# Fitting an antibody to a rhodanese domain

This site on a bacterial rhodanese domain-containing protein mixes exposed hydrophobic groups with acids and lysines. An antibody Fv has to cover the greasy patches while leaving each nearby charge either a partner or access to water. The structures and binding changes below are computed for each variant, not measured.

Target: MEIKIITREELVNLQKEKKPKLIDVLDRKSYEKEHLPGALSIPLDELSGKAGELLPNKDELIITYCGGFDCPASTKAAKILLGQGYKNVLDYKGGLEDYKAGKLPLESGCHCQ

Starting Fv: VH: QVQLVQSGAEVKKPGASVKVSCKASGYNITSYDHHWVRQAPGQGLEYMGWIYAGNGKTNYAQKFQGRVTMTRDTSISTVYMEVRRLRSDDTAVYYCATGTVNDDVWGQGTLVTVSS VL: DIVMTQSPSSLSASVGDRVTITCRASQNIDEFLHWYQHEPGKAPKLLIYAASQLAGGVTSRFSGSGSGTDFTLTISTLQPEDFATYYCLQDESEIDTFGGGTKVDIK

In silico complex, binder last:
Amino acid sequence: MEIKIITREELVNLQKEKKPKLIDVLDRKSYEKEHLPGALSIPLDELSGKAGELLPNKDELIITYCGGFDCPASTKAAKILLGQGYKNVLDYKGGLEDYKAGKLPLESGCHCQ
Amino acid sequence: QVQLVQSGAEVKKPGASVKVSCKASGYNITSYDHHWVRQAPGQGLEYMGWIYAGNGKTNYAQKFQGRVTMTRDTSISTVYMEVRRLRSDDTAVYYCATGTVNDDVWGQGTLVTVSS
Amino acid sequence: DIVMTQSPSSLSASVGDRVTITCRASQNIDEFLHWYQHEPGKAPKLLIYAASQLAGGVTSRFSGSGSGTDFTLTISTLQPEDFATYYCLQDESEIDTFGGGTKVDIK
């Protein structure tokens, strides 16, 4: 079983066209310092227990990411979600590192209104 | 439809090298890892390693480290696996594989025979 | 490398039998365990992914269960096309590993 890996260009296009659920799987302190615009904070070690509550629609497009290509967490997160019946999961394996290389704006804070 | 087509059977002498190709169709190879698996006669499936075709990053099982090289050519949608310094116990059917969501795709297999 | 211990190595069964095959991982692999069917002369075929999820196009006679280190593949009612060798595969670590296989022969 393999997870589809997307590029920065594909990510940006999907954000414009489909409004995916973007999941930052790094720890919450990392998320608060910087994350992709609109991303939800669900650390990898919490994902199995919290996915059903936080991602109730199993048919929606979900994109996982972490720090970069050498970080296995985004791929593991995608596999966990597929194993729980989520049907449309993509891995932005390039993560924060690739996003920054593209000079795209990041967000900070918890966005918990 | 997604398909992997491998190069044909090869007969090699000990000490030689073999390079098996795996041509993909129906998808973009840069979106997936590609895996190599072999099966020697009378034995089980043996995992060899993987390549991410998007950037060429590889990872090899310990047994094959130093003897195996995996590469890709994205312009022709092809991944490759080369085994150097062949031994008689490298005789096997070699498979490439990749996957899609909740499914995977295997090549038809390539028989490599190593004999004196 | 994570060692996958599969049992039994072979079994004989009749059409209609319930068949159970097990895998044990040398360390916790959560649900990162997959089951394959392999017939000589054909490529392996994915049956179950993520311990319990049925792969596309696979008959519901196959089911998987388990988590952590102990995993089970069950064939509820064995059919003639199910006589093959079955392998578990873990992909929790950077390098996948197969179990030793279970050959299911006709009795």
């Amino acid at each position: 079983m393999e997870i589809k890996i997307i590029t920065r260009e594909e990510l940006v296009n999907l954000q414009k066209e489909k409004k995916p659920k973007l999941i930052d799987v790094l720890d919450r302190k990392s998320y608060e310092k910087e994350h992709l615009p609109g991303a939800l904070s669900i650390p990898l070690d919490e994902l199995s227990g919290k996915a059903g509550e936080l991602l109730p629609n199993k048919d929606e497009l979900i994109i996982t990411y972490c720090g970069g290509f050498d970080c296995p967490a985004s791929t593991k997160a995608a596999k966990i979600l597929l194993g729980q019946g989520y049907k449309n999961v993509l891995d932005y394996k390039g993560g924060l590192e690739d996003y920054k290389a593209g000079k795209l704006p990041l967000e900070s804070g918890c966005h918990c209104q | 439809q997604v398909q992997l087509v491998q190069s044909g059977a090869e007969v090699k002498k000990p000490g030689a090298s073999v390079k098996v190709s795996c041509k993909a169709s129906g998808y973009n190879i840069t979106s997936y890892d590609h895996h190599w698996v072999r099966q020697a006669p009378g034995q089980g499936l043996e995992y060899m390693g993987w390549i991410y075709a998007g950037n060429g990053k590889t990872n090899y099982a310990q047994k094959f480290q130093g003897r195996v090289t995996m590469t890709r050519d994205t312009s022709i949608s092809t991944v490759y696996m080369e085994v150097r310094r062949l031994r008689s116990d490298d005789t096997a059917v070699y498979y490439c594989a990749t996957g899609t969501v909740n499914d995977d795709v295997w090549g038809q297999g390539t028989l490599v025979t190593v004999s004196s | 490398d994570i060692v996958m211990t599969q049992s039994p190595s072979s079994l004989s069964a009749s059409v209609g039998d319930r068949v159970t095959i097990t895998c044990r991982a040398s360390q916790n692999i959560d649900e990162f365990l997959h089951w394959y069917q392999h017939e000589p002369g054909k490529a392996p075929k994915l049956l179950i992914y993520a311990a319990s999820q049925l792969a596309g196009g696979v008959t519901s006679r196959f089911s998987g269960s388990g988590s952590g280190t102990d995993f089970t593949l069950t064939i509820s009612t064995l059919q003639p096309e199910d006589f093959a060798t079955y392998y578990c595969l873990q992909d929790e670590s950077e390098i996948d590993t197969f179990g030793g296989g279970t050959k299911v022969d006709i009795k």

Binder residues carry HC (heavy chain) or LC (light chain), and all others belong to the target. Numbering is sequential along each chain. Each candidate is built on and compared with the incumbent, the best design so far.

## The target's N-terminal stretch and lysine-bearing helix

With HC Y32R, HC T98L and LC F32Y, this binder is predicted to grip the target far worse. In the incumbent, HC Tyr32 lies against Ile3 and Lys4, HC Thr98 grazes Glu2, and LC Phe32 covers Lys76, Lys79 and Ile80 on the helix. The candidate cannot be placed reliably, and no single mutation can be blamed.

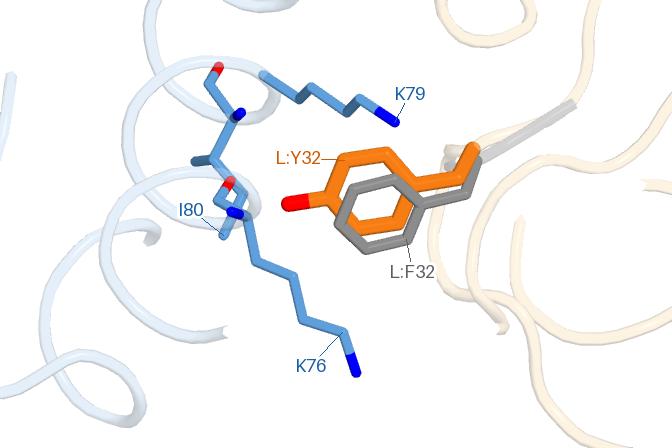
LC F32Y is overlaid on the earlier pose near Lys76, Lys79 and Ile80, with the old side chain gray, the new one orange and target residues blue. The close-ups each come from a single predicted structure, whose polar contacts are dashed; a bond that most other predictions lack is treated as absent in the text.

Once HC Y32D alone is in the sequence, predicted affinity is far lower. No dependable pose emerges. Aspartate probably cannot replace the ring's packing against Ile3 and Lys4, even with that lysine available as a partner.

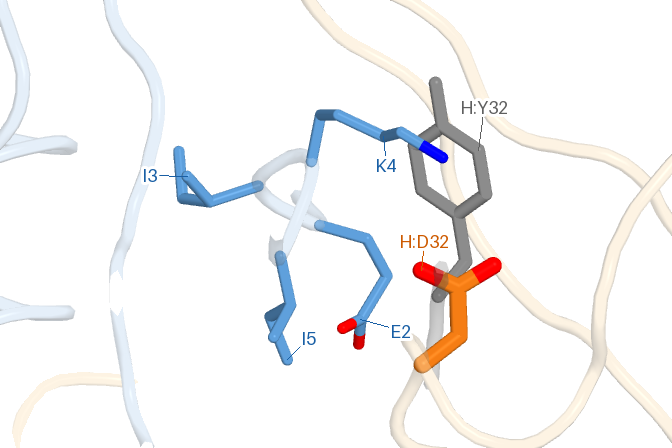
HC Y32D is shown with Glu2, Ile3, Lys4 and Ile5.

For LC F32W, LC H34F and LC D91Y, the computed effect is strongly unfavorable. The original residues cover the helix, touch Met1 and form a salt bridge with Lys79, respectively. Added bulk or the missing charge could be responsible, but the new geometry is too uncertain to say.

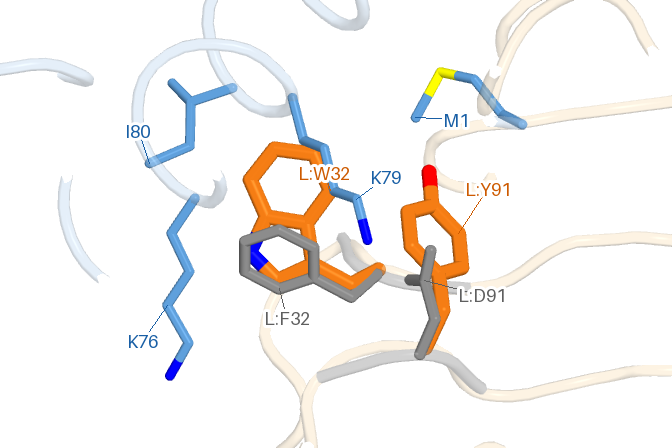
LC F32W and LC D91Y are overlaid on the earlier pose near Met1, Lys76, Lys79 and Ile80.

On this prediction, HC D33L with HC V101Y would make binding stronger. HC Asp33 in CDR-H1 sits near the like-charged Glu2, whereas leucine nestles against Glu2 and Ile5. In CDR-H3, HC Val101 reaches Leu82, and tyrosine adds Met1 and Lys79. Less repulsion and broader packing may both contribute. This candidate becomes the incumbent.

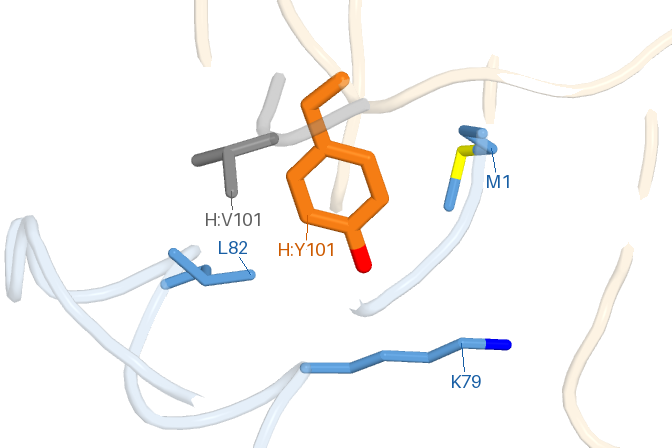
HC V101Y is shown with Met1, Lys79 and Leu82, with the old binder overlaid on the new pose.

## The Phe69 loop and the exposed N-terminal backbone

With HC K57Y, HC N102L and LC E92D, the modelled grip is better. HC Tyr57 gives up the lysine's salt bridge to Asp70 but stays against Phe69, a reasonable neighbor for a ring. LC Asp92 keeps the Lys76 salt bridge and adds a backbone hydrogen bond to it. HC position 102 makes no lasting contact either way.

The pose also shifts: HC Trp50 meets Lys93, and HC Thr100 hydrogen-bonds to the backbone of Met1 and Ile3, while HC His35 leaves Glu2 and HC Tyr101 leaves Leu82. The gain may come from this reseating, and all three mutations carry forward.

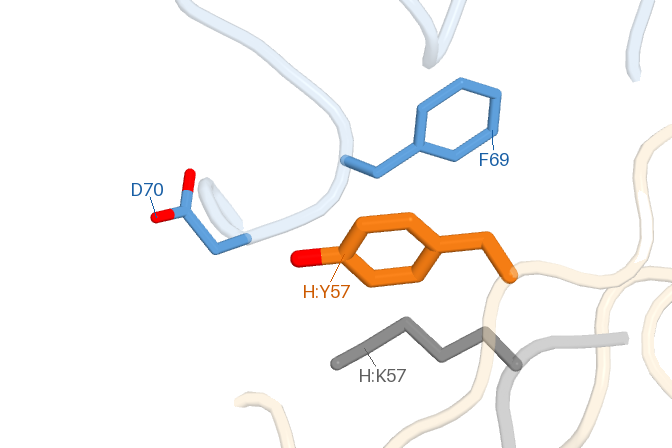
HC K57Y is shown with Phe69 and Asp70.

Once HC S31N and HC D104T are in, expected affinity is far lower. HC Asn31 keeps serine's contacts with Lys4 and Ile5 and adds hydrogen bonds to Glu10 and the Ile5 backbone. HC Thr104 removes an acid near Glu2 and makes no stable contact. These changes look helpful, so the contacts do not explain the loss.

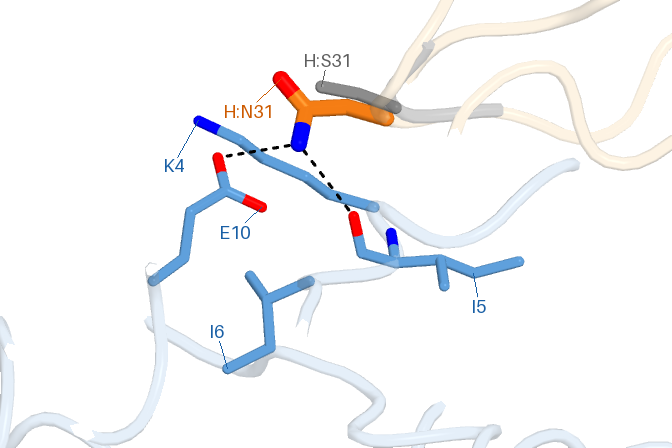
HC S31N is shown with Lys4, Ile5, Ile6 and Glu10.

For HC L33S, the predicted effect is strongly unfavorable. Serine scarcely reaches Ile5, HC Trp50 leaves Lys93, and HC Thr100 loses its bond to Ile3. Since serine is also uncharged, leucine seems to offer useful hydrophobic bulk beyond simply replacing an acid.

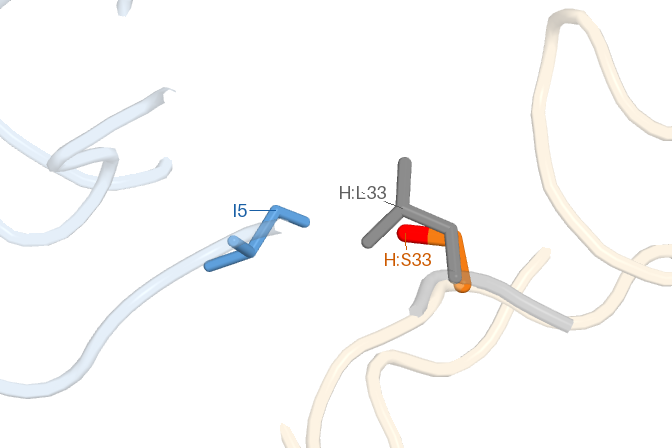
HC L33S is shown with Ile5.

On this prediction, HC T30S, HC Y32D and HC T100A would make binding much weaker. HC Thr30 only brushes Ile5, but the other mutations remove the ring lying along Glu2, Ile3 and Lys4 and the hydroxyl available to the target backbone. No trustworthy pose results. HC Y32D is damaging alone in the starting design, so it may suffice here.

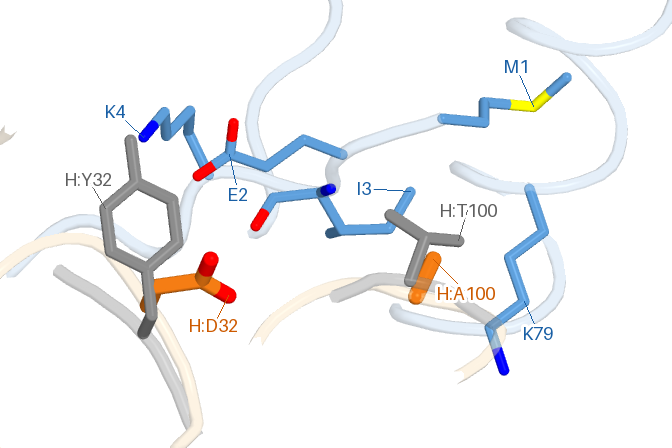
HC T100A and HC Y32D are shown with Met1 through Lys4 and with Lys79.

## CDR-L3 and CDR-H3, from Asp70 to Lys79

With LC E94N, this binder is predicted to grip better. LC Glu94 forms a salt bridge with Lys93 but also rests against Pro72 and the acidic Asp70. Asparagine stays against Asp70 and hydrogen-bonds to the Phe69 backbone, while HC Tyr57 and HC Asn59 gain hydrogen bonds to Asp70. A neutral donor beside this acid apparently outweighs the salt bridge. This is the new incumbent.

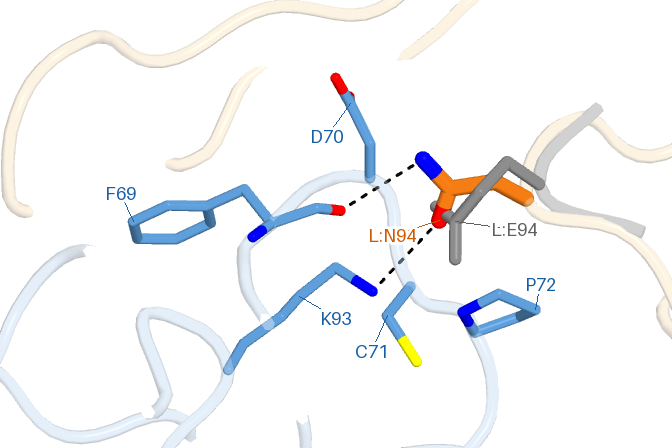
LC E94N is shown with Phe69, Asp70, Pro72 and Lys93.

Once HC Y101E, LC D92E and LC N94E are in, computed affinity is lower. HC Glu101 loses the ring's contact with Lys79, while LC Glu92 holds Lys76 as before. The hydrogen bonds just gained around Phe69 and Asp70 disappear, consistent with a preference for LC Asn94, though its share is not isolated.

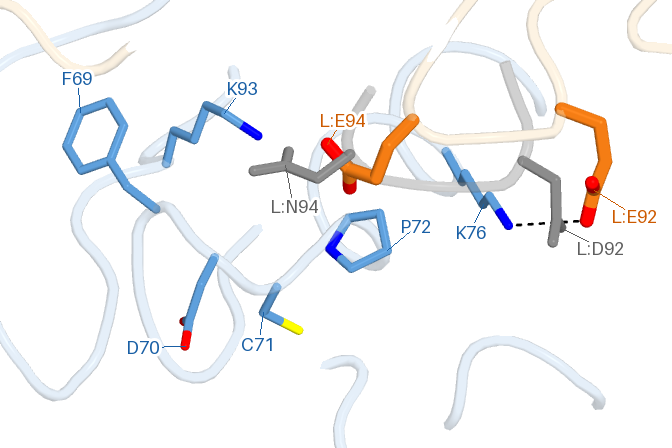
LC N94E and LC D92E are shown with Phe69, Asp70, Pro72, Lys76 and Lys93.

For HC Y101P with LC S93M, the modelled effect is strongly unfavorable. LC Met93, like serine, only skims Pro72. HC Pro101 lets go of Lys79, and neighboring HC Thr100 loses its bonds to the target backbone, suggesting that proline distorts CDR-H3.

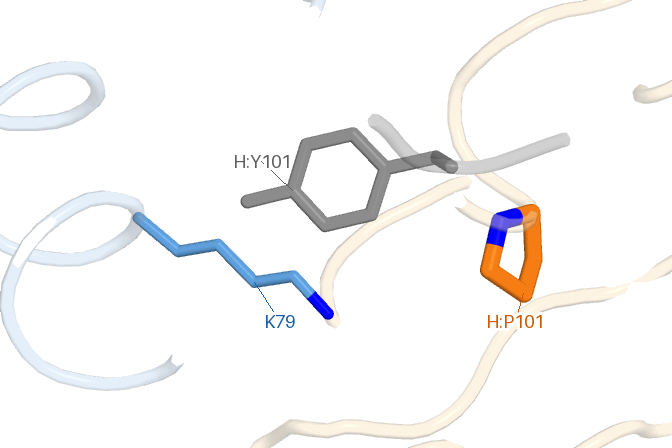
HC Y101P is shown with Lys79.

## Heavy-chain contacts at Lys93, Glu2 and Lys79

On this prediction, HC W50L with HC D104E would make binding weaker. The smaller HC Leu50 loses Lys93, and HC Glu104 loses aspartate's contact with Glu2. HC Thr100 also gives up its Ile3 hydrogen bond and Lys79 contact. Tryptophan's broad face probably suits the long lysine side chain better than leucine does.

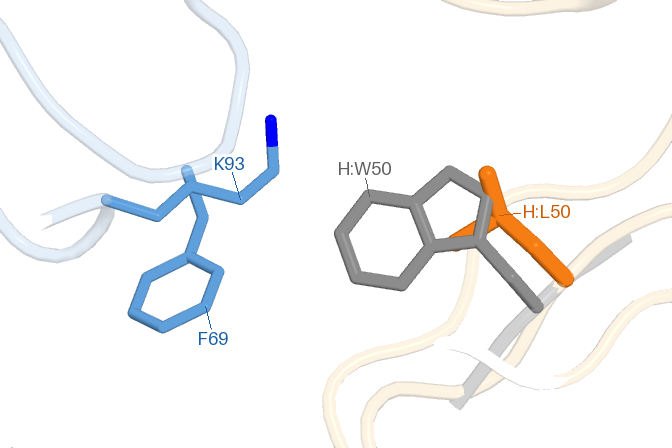
HC W50L is shown with Phe69 and Lys93.

With HC Y101R and HC D104G, the expected grip is worse. HC Arg101 hardly meets Lys79, plausibly because their charges repel, and HC Gly104 leaves Glu2. The bonds from HC Thr100 to the target backbone vanish again. Despite its charge, HC Asp104 may help hold this loop in shape.

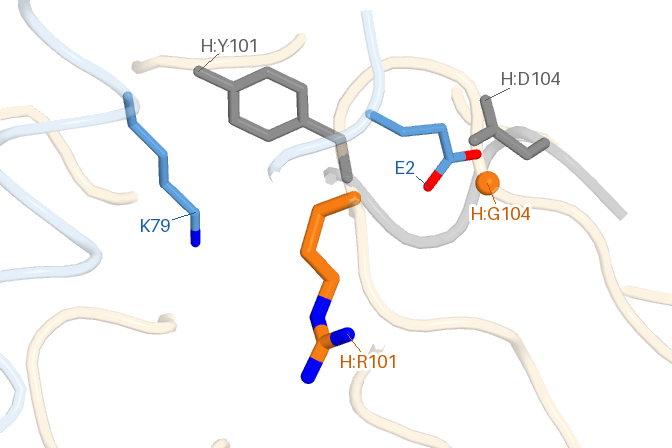
HC Y101R and HC D104G are shown with Glu2 and Lys79.

## Packing around Ile5 and the helix

Once HC L33W, HC Y101F and LC S93G are in, predicted affinity is far lower. In the incumbent, these positions meet Ile5, Lys79 and, faintly, Pro72. Tryptophan may be too large beside Ile5, just as serine seems too small, but without a credible pose that remains a guess.

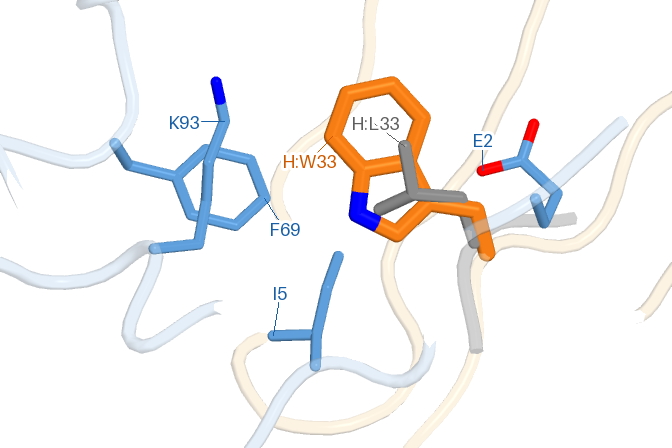
HC L33W is shown with Glu2, Ile5, Phe69 and Lys93.

For HC Y32F, HC D104E and LC F32E, the computed effect is strongly unfavorable. HC Phe32 preserves tyrosine's packing, which points suspicion elsewhere. LC Glu32 trades coverage of Lys76 and Ile80 for a Lys79 salt bridge, HC Glu104 leaves Glu2, and HC Thr100 loses its Ile3 bond. The new ion pair apparently cannot compensate.

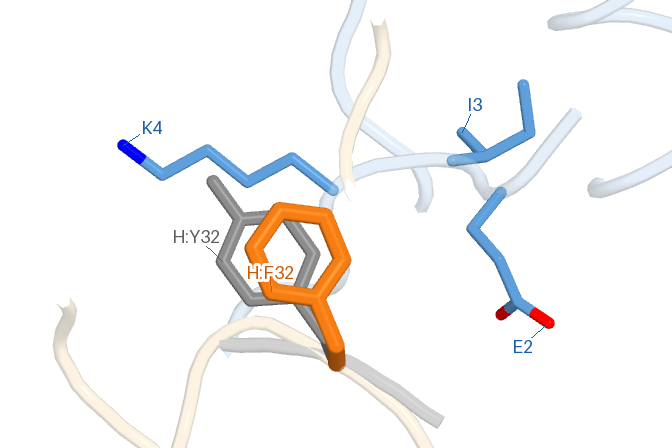
HC Y32F is shown with Glu2, Ile3 and Lys4.

On this prediction, HC Y52V, HC T98Q and HC G99S would make binding much weaker. HC Tyr52 spans Ile5 and Phe69, which valine is probably too short to do. The other mutations enlarge residues that only graze Glu2. The candidate's placement is uncertain, so the cause stays open.

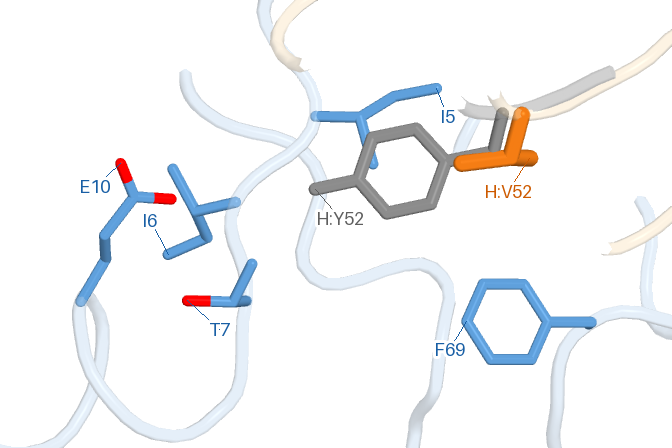
HC Y52V is shown with Ile5, Ile6, Thr7, Glu10 and Phe69.

## The whole interface

The best design carries HC D33L, HC K57Y, HC V101Y, HC N102L, LC E92D and LC E94N. It has a confidently modelled interface and is predicted to bind far better than the start.

Final Fv: VH: QVQLVQSGAEVKKPGASVKVSCKASGYNITSYLHHWVRQAPGQGLEYMGWIYAGNGYTNYAQKFQGRVTMTRDTSISTVYMEVRRLRSDDTAVYYCATGTYLDDVWGQGTLVTVSS VL: DIVMTQSPSSLSASVGDRVTITCRASQNIDEFLHWYQHEPGKAPKLLIYAASQLAGGVTSRFSGSGSGTDFTLTISTLQPEDFATYYCLQDDSNIDTFGGGTKVDIK

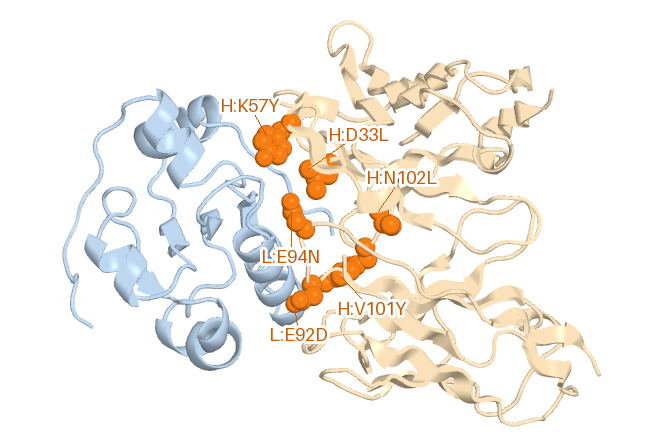
The final complex shows the target in pale blue and the binder in pale orange, with side chains that differ from the start as orange spheres.

Along the target's N-terminal stretch, the predictions favor an aromatic ring at HC 32 and a medium-sized hydrophobic residue at HC 33. Beside Asp70 they favor a neutral hydrogen-bond donor at LC 94. These preferences rest on single mutations and are the best supported.

Combined mutations and contacts also suggest keeping rings at HC 52 and HC 57 against Phe69, at HC 50 against Lys93, and at HC 101 and LC 32 against the helix. Aspartates at LC 91 and LC 92 pair with Lys79 and Lys76, while HC Thr100 holds the exposed backbone.

The predictions argue against acids at HC 32, HC 33 and LC 94, and against trading aromatic packing for charge. They also call for caution with CDR-H3 mutations, including those at HC Asp104, that might pull HC Thr100 away from the target.